The target is [ribosomal protein bS18]-alanine N-acetyltransferase from Faecalibacillus intestinalis: MSIREMKVDDLKRIVELEKDLFLSPWNEEDFIHELKENPMAGYYILEKENQIIGYIGLWFLGDQCQITTIATDRHFQGQGYASQLMEYALEKSEELHYQNVNLEVRVSNVKAIALYQKFGFKNVAVRKRYYSNGEDAYLMIKELEG

The starting minibinder has 63 residues: RKLTIAEALARFKKKYPEEYKEVIAAMKVQSPRYLRNLISGLRNQGKIDEETAEELREVVNSL

Backbone model:
């Protein structure tokens, strides 16, 4: 099992996962833009037995790291793989001396919120009507060493 | 409902012309979820205020 940088050749599988996991999935053009044109982006995949089973996307913006996406194949959820991706992202952000890591999460996603709280993220704001179905998001932030 | 899409974008352009250029370019090619992440990043960096971010989220949700 390993985490490595996402490549264009991965995108067929990544887009399949996006469509399966998200109501408003990123399309292939979004990922191509991130990989080829966004110098502030870091996209990483989790492989198990030569299968892509998850990924995480990061934007390094000033002194902050924003998690743009984190996903695990449905068949592999609940087995600690999202935690491995999160550990990797936090390690990257700490190594690069970012002040915080932040994300938005559906207010209804109790399991994800609990995971983020376990990693030290705190709910700091409500983003009203963040999602296309009208659901709010929590803005969650983890302050890094300081 | 308070503002039309056109009104929200006109207000955004006046207040934050550089951020406007970035968001408009992204709206031509990027998915709604990408756009929400972009708006959030701008807000979290303090490049736009919360009122503008709320108005832009409504624009994106109308697309």
């Amino acid at each position: 099992m390993s985490i490595r940088e996402m490549k264009v050749d991965d995108l067929k599988r990544i887009v399949e996962l996006e469509k399966d996991l998200f109501l408003s999935p990123w399309n292939e053009e979004d990922f191509i833009h991130e990989l080829k044109e966004n110098p502030m982006a870091g996209y990483y995949i989790l492989e198990k037995e030569n299968q892509i089973i998850g990924y995480i996307g990061l934007w390094f913006l000033g002194d902050q790291c924003q998690i743009t996406t984190i996903a695990t194949d449905r068949h592999f959820q609940g087995q600690g793989y999202a935690s491995q991706l999160m550990e990797y992202a936090l390690e990257k952000s700490e190594e690069l001396h970012y002040q915080n890591v932040n994300l938005e999460v559906r207010v209804s996603n109790v399991k994800a919120i609990a995971l983020y709280q376990k990693f030290g993220f705190k709910n700091v704001a409500v983003r009203k009507r963040y999602y296309s179905n009208g659901e709010d998001a929590y803005l969650m932030i983890k302050e890094l060493e300081g | 409902r308070k503002l039309t899409i056109a009104e929200a974008l006109a207000r955004f352009k006046k207040k934050y012309p550089e951020e406007y250029k970035e968001v408009i370019a992204a709206m031509k090619v990027q998915s709604p979820r990408y756009l929400r992440n972009l708006i959030s990043g701008l807000r979290n960096q303090g490049k736009i205020d919360e009122e503008t971010a709320e108005e832009l989220r409504e624009v994106v949700n109308s697309l």

The binder's third helix lies against target W26, W59 and T68, near acidic E18, D30 and E34. Its fourth helix follows a target loop carrying basic R127, K128 and R129. All structures and changes in binding here are computed, not measured. Each design edits the parent, the best binder so far.

## Design 1

What follows from Q to E at position 30, R to E at 33 and R to P at 57?

Prediction: The edits are predicted to destabilize the complex. The binder adopts another pose, with no lasting contact at these positions. Binder R33 had paired with target E18, which glutamate would probably repel, and proline may disrupt the fourth helix.

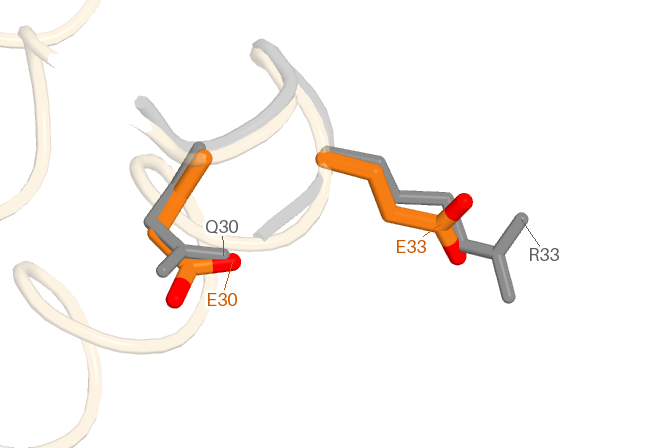
R to E at 33 and Q to E at 30, with the old binder overlaid on the new pose (old side chains gray, new orange, target blue, though none is near enough to draw). Here and below, any dashes link polar atoms that lie close in one sampled model; the text counts only contacts that most of the models share.

## Design 2

What about R to I at position 33, R to Y at 36 and R to I at 43?

Prediction: Strong destabilization is expected, with no reliable pose. Isoleucine cannot reproduce binder R33's bonds to target E18 and T69, a plausible part of the cost.

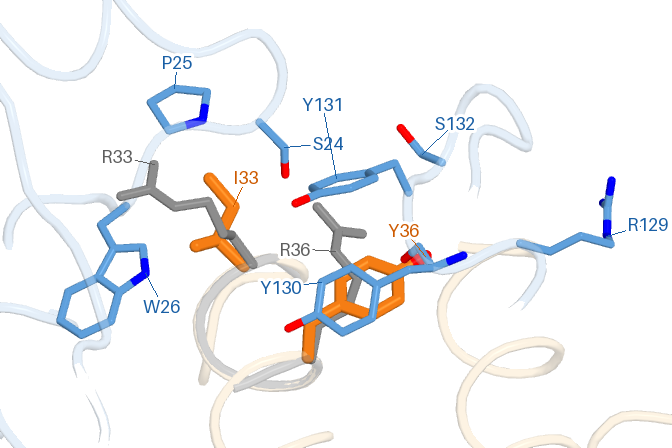
R to I at 33 and R to Y at 36, overlaid on the parent's pose near target S24, W26 and Y130.

## Design 3

How do Y to V at position 34, N to G at 44 and N to A at 61 fare?

Prediction: They are predicted to destabilize the complex greatly, leaving its arrangement uncertain. All three remove hydrogen-bonding side chains, and valine probably underfills the space beside target W26 and W59.

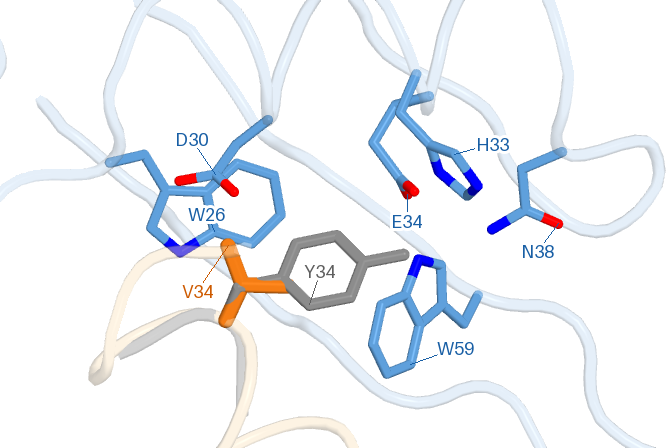
Y to V at 34, overlaid on the parent's pose near target W26, E34 and W59.

## Design 4

And Q to K at position 30, R to Y at 43 and N to V at 61?

Prediction: The modelled complex is destabilized, and the binder cannot be placed confidently. The parent's N61 hydrogen-bonds to the backbone of target R129 and Y131, which a valine side chain cannot do.

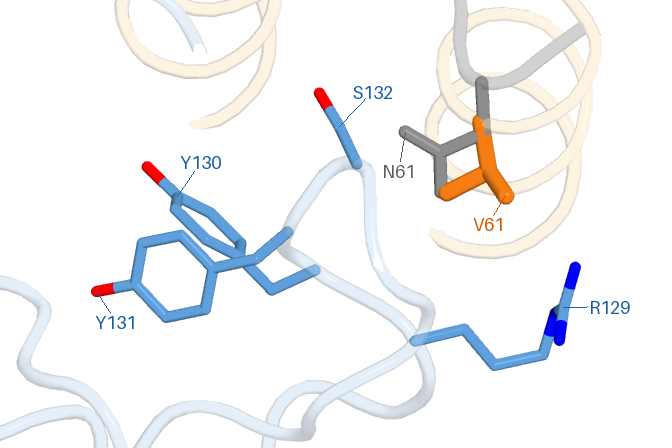
N to V at 61, with target R129, Y131 and S132.

## Design 5

What comes of S to I at position 40, E to K at 50 and E to R at 58?

Prediction: A large destabilization is computed, without a dependable pose. The binder's glutamates had paired with target R127 and R129, so reversing their charges probably turns attraction into repulsion.

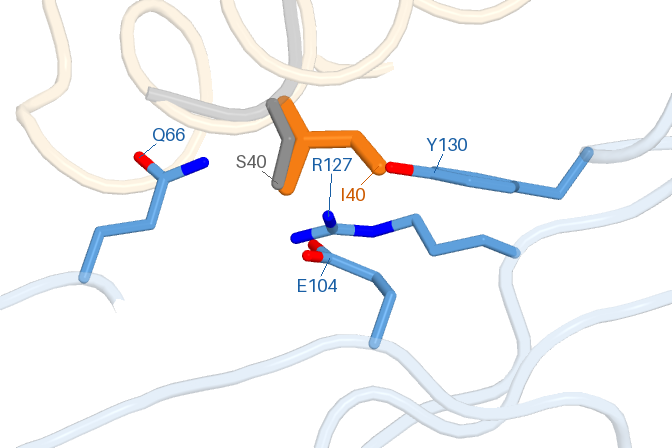
S to I at 40, overlaid on the parent's pose near target E104 and R127.

## Design 6

What happens with K to R at position 2, V to K at 29 and E to D at 58?

Prediction: This set is predicted to stabilize the complex and is carried forward. Valine had only grazed target N27, whereas lysine rests against target E29, plausibly suiting its negative charge. Binder D58 keeps the salt bridge to target R129, which binder R2 now touches despite their like charges.

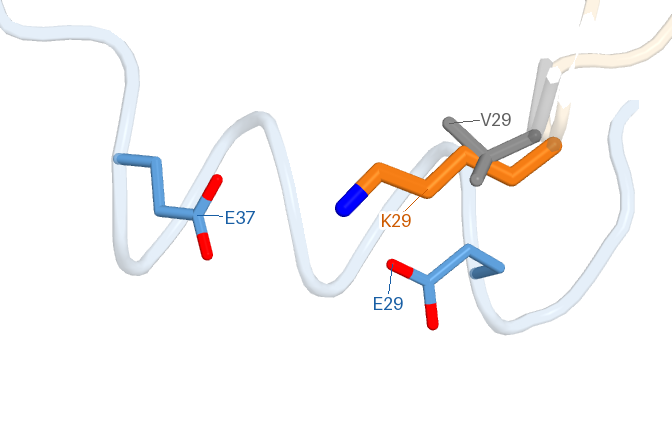
V to K at 29, with target E29 and E37.

## Design 7

What does Q to L at position 45 do?

Prediction: It is predicted to stabilize the complex, and leucine stays. Both side chains lie against target L61, but leucine presumably makes the better nonpolar partner. Nearby, binder N37 gains a hydrogen bond to target Q66.

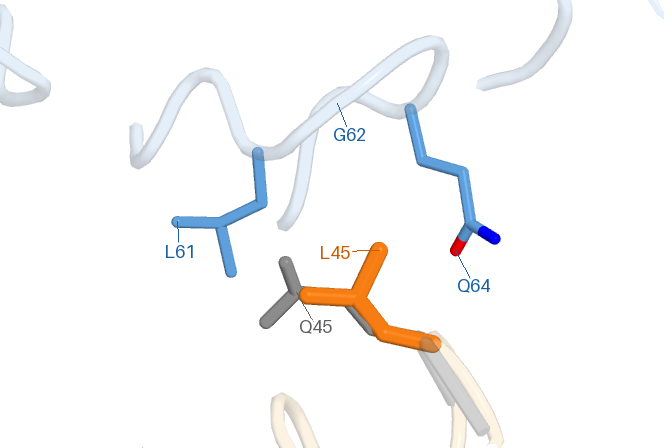
Q to L at 45, with target L61 and Q64.

## Design 8

How about K to P at position 29, Q to H at 30 and N to T at 37?

Prediction: Destabilization is expected. Histidine gains a hydrogen bond to target D30, but proline forfeits a salt bridge to target E29. Threonine preserves packing while losing hydrogen bonds to target Q66 and T68, perhaps for lack of reach.

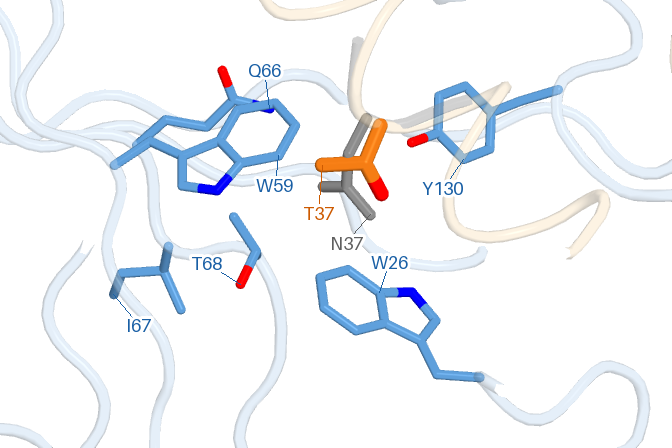
N to T at 37, with target W59, Q66 and T68.

## Design 9

Where do Y to F at position 34, R to M at 43 and N to L at 61 lead?

Prediction: The computed complex is strongly destabilized. Phenylalanine packs like tyrosine but lacks the hydroxyl for bonding to target H33 and E34. Leucine loses the bonds to the target loop's backbone. Packing alone appears insufficient.

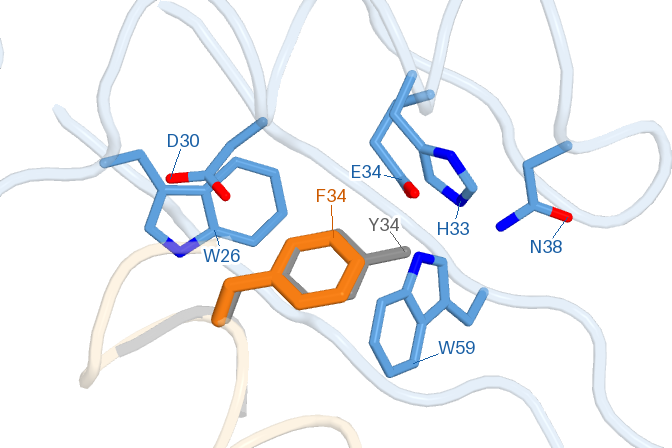
Y to F at 34, with target H33, E34 and W59.

## Design 10

What of Y to Q at position 34, N to T at 44 and E to W at 50?

Prediction: Together they are predicted to destabilize the complex severely. The pose changes and all three positions disengage, giving up the tyrosine's packing and the bonds to target N102 and R127.

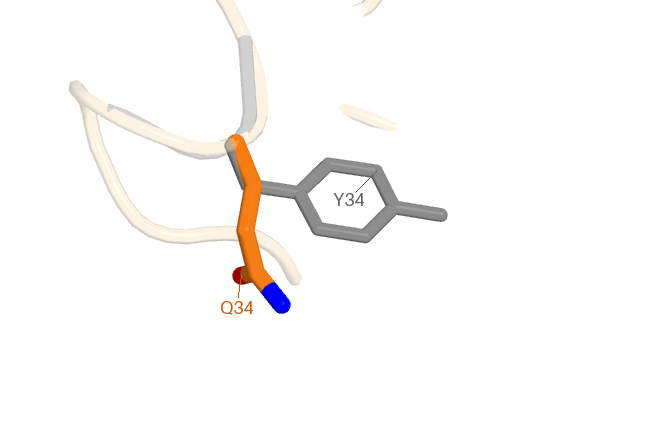
Y to Q at 34, with the old binder overlaid on the new pose and no target residue near enough to draw.

## Design 11

What results from R to E at position 2, R to L at 33 and N to D at 44?

Prediction: Marked destabilization is expected, and no trustworthy pose emerges. Glutamate might suit target R129, but leucine cannot pair with target E18 as arginine did.

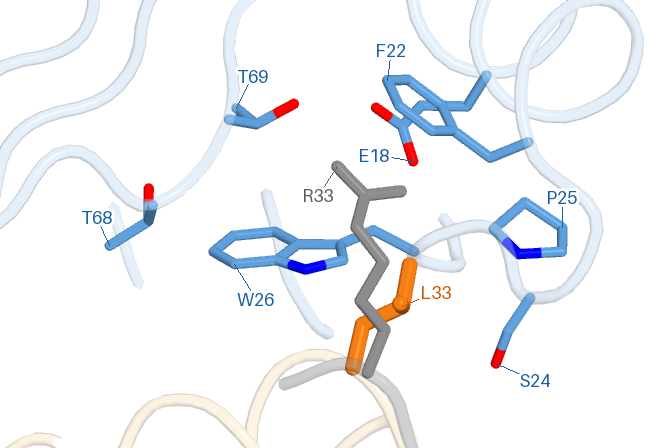
R to L at 33, overlaid on the parent's pose near target E18, W26 and T69.

## Design 12

How does Q to G at position 30 fare?

Prediction: This edit is predicted to destabilize the complex. Glutamine only brushes the target, yet without it binder S31 loses its hydrogen bonds to target D30. Flexible glycine may loosen the loop that positions this neighbour.

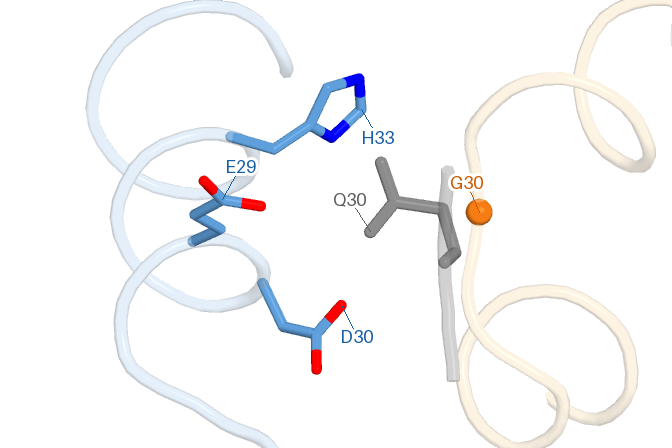
Q to G at 30, with target E29, D30 and H33.

## Design 13

And R to M at position 33, N to Q at 37 and R to M at 57?

Prediction: The modelled complex is greatly destabilized. All three still pack, but their bonds to target E18, T69, Q66, T68 and K128 vanish, suggesting that precisely placed polar groups matter.

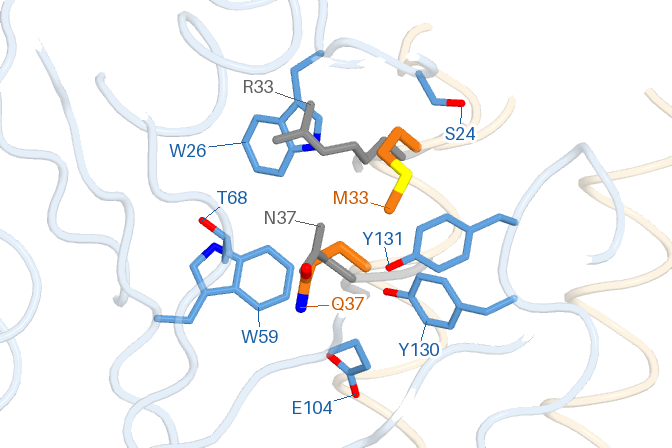
R to M at 33 and N to Q at 37, with target W26, W59 and T68.

## Design 14

What follows from I to P at position 5, Q to H at 30 and G to A at 41?

Prediction: The trio is predicted to stabilize the complex and joins the parent. Histidine turns a glancing contact into packing against target D30 and H33, with a hydrogen bond to the former. Alanine's methyl reaches target W59, perhaps filling a gap. Proline makes no lasting contact, and no edit can be credited separately.

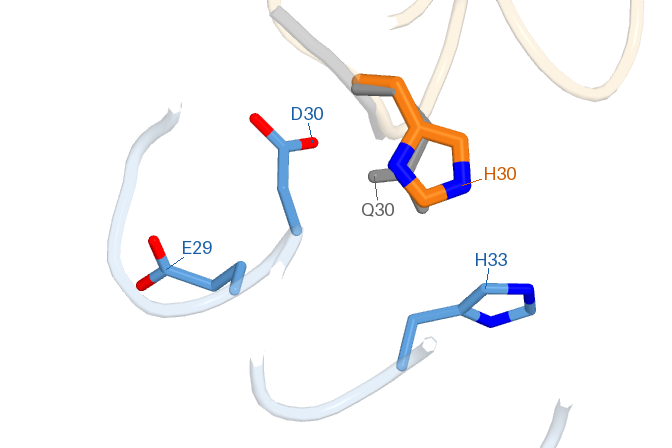
Q to H at 30, with target E29, D30 and H33.

## Design 15

What happens with Y to F at position 34, L to K at 45 and R to Q at 57?

Prediction: A large destabilization is computed. Phenylalanine loses the hydrogen bond to target E34, and glutamine the one to target K128. Lysine scarcely meets target L61, probably a poor neighbour for a charge.

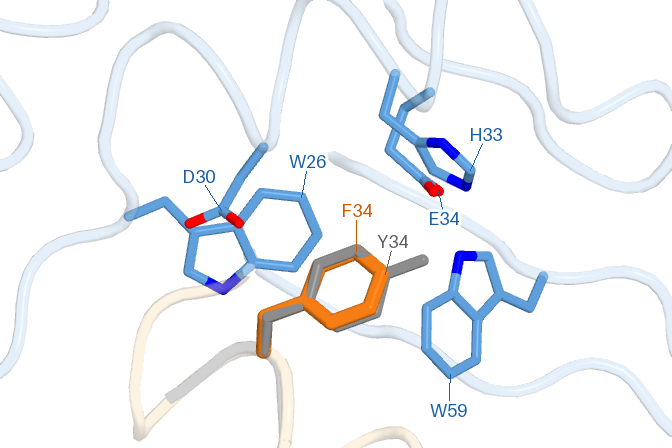
Y to F at 34, with target W26, E34 and W59.

## Design 16

How about K to A at position 29, R to K at 57 and D to W at 58?

Prediction: These are expected to destabilize the complex sharply. Alanine loses the parent's salt bridge to target E37, and tryptophan trades another, to target R129, for packing. Lysine keeps the bond to target K128 but leaves target R127 and Y130.

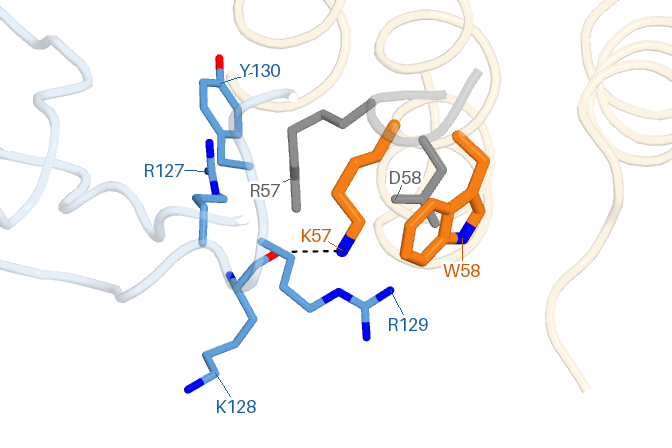
R to K at 57 and D to W at 58, with target R127 through Y130.

## Design 17

What comes of R to F at position 2, Y to R at 34 and A to Y at 41?

Prediction: The edits are predicted to destabilize the complex strongly, despite arginine's new salt bridge to target E34. Binder Y41 reaches target L61 while binder L45 loses that contact, which suggests crowding.

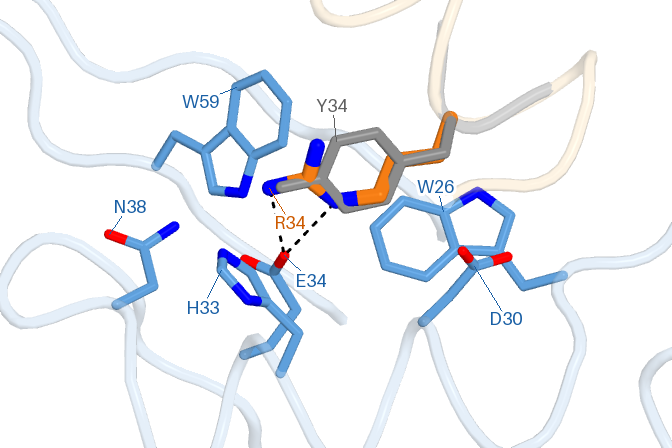
Y to R at 34, with target W26, E34 and W59.

## What the target wants

Design 14 is best overall, with far better predicted binding than the start. It carries R2, P5, K29, H30, A41, L45 and D58: RRLTPAEALARFKKKYPEEYKEVIAAMKKHSPRYLRNLISALRNLGKIDEETAEELRDVVNSL

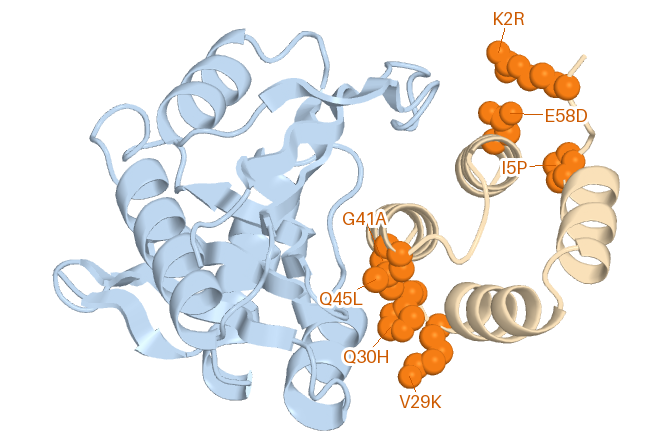
The final complex, target pale blue and binder pale orange, with side chains changed from the start as orange spheres.

The predictions favor a third helix that both packs and bonds: binder R33 toward target E18, Y34 toward target W26, W59 and E34, and N37 toward target Q66 and T68, supported by polar S40 and N44. Leucine at 45 suits target L61, and small alanine at 41 fits against target W59.

On the flanks, they favor binder K29 and H30 facing the acidic patch, E50 and D58 facing the target's arginines, and R57 and N61 bonding to the loop backbone. They disfavor glycine at 30 and designs that reverse paired charges, exchange bonding groups for nonpolar ones or crowd position 41. Only the edits to leucine at 45 and glycine at 30 are tested alone, so the other preferences are inferred from combinations.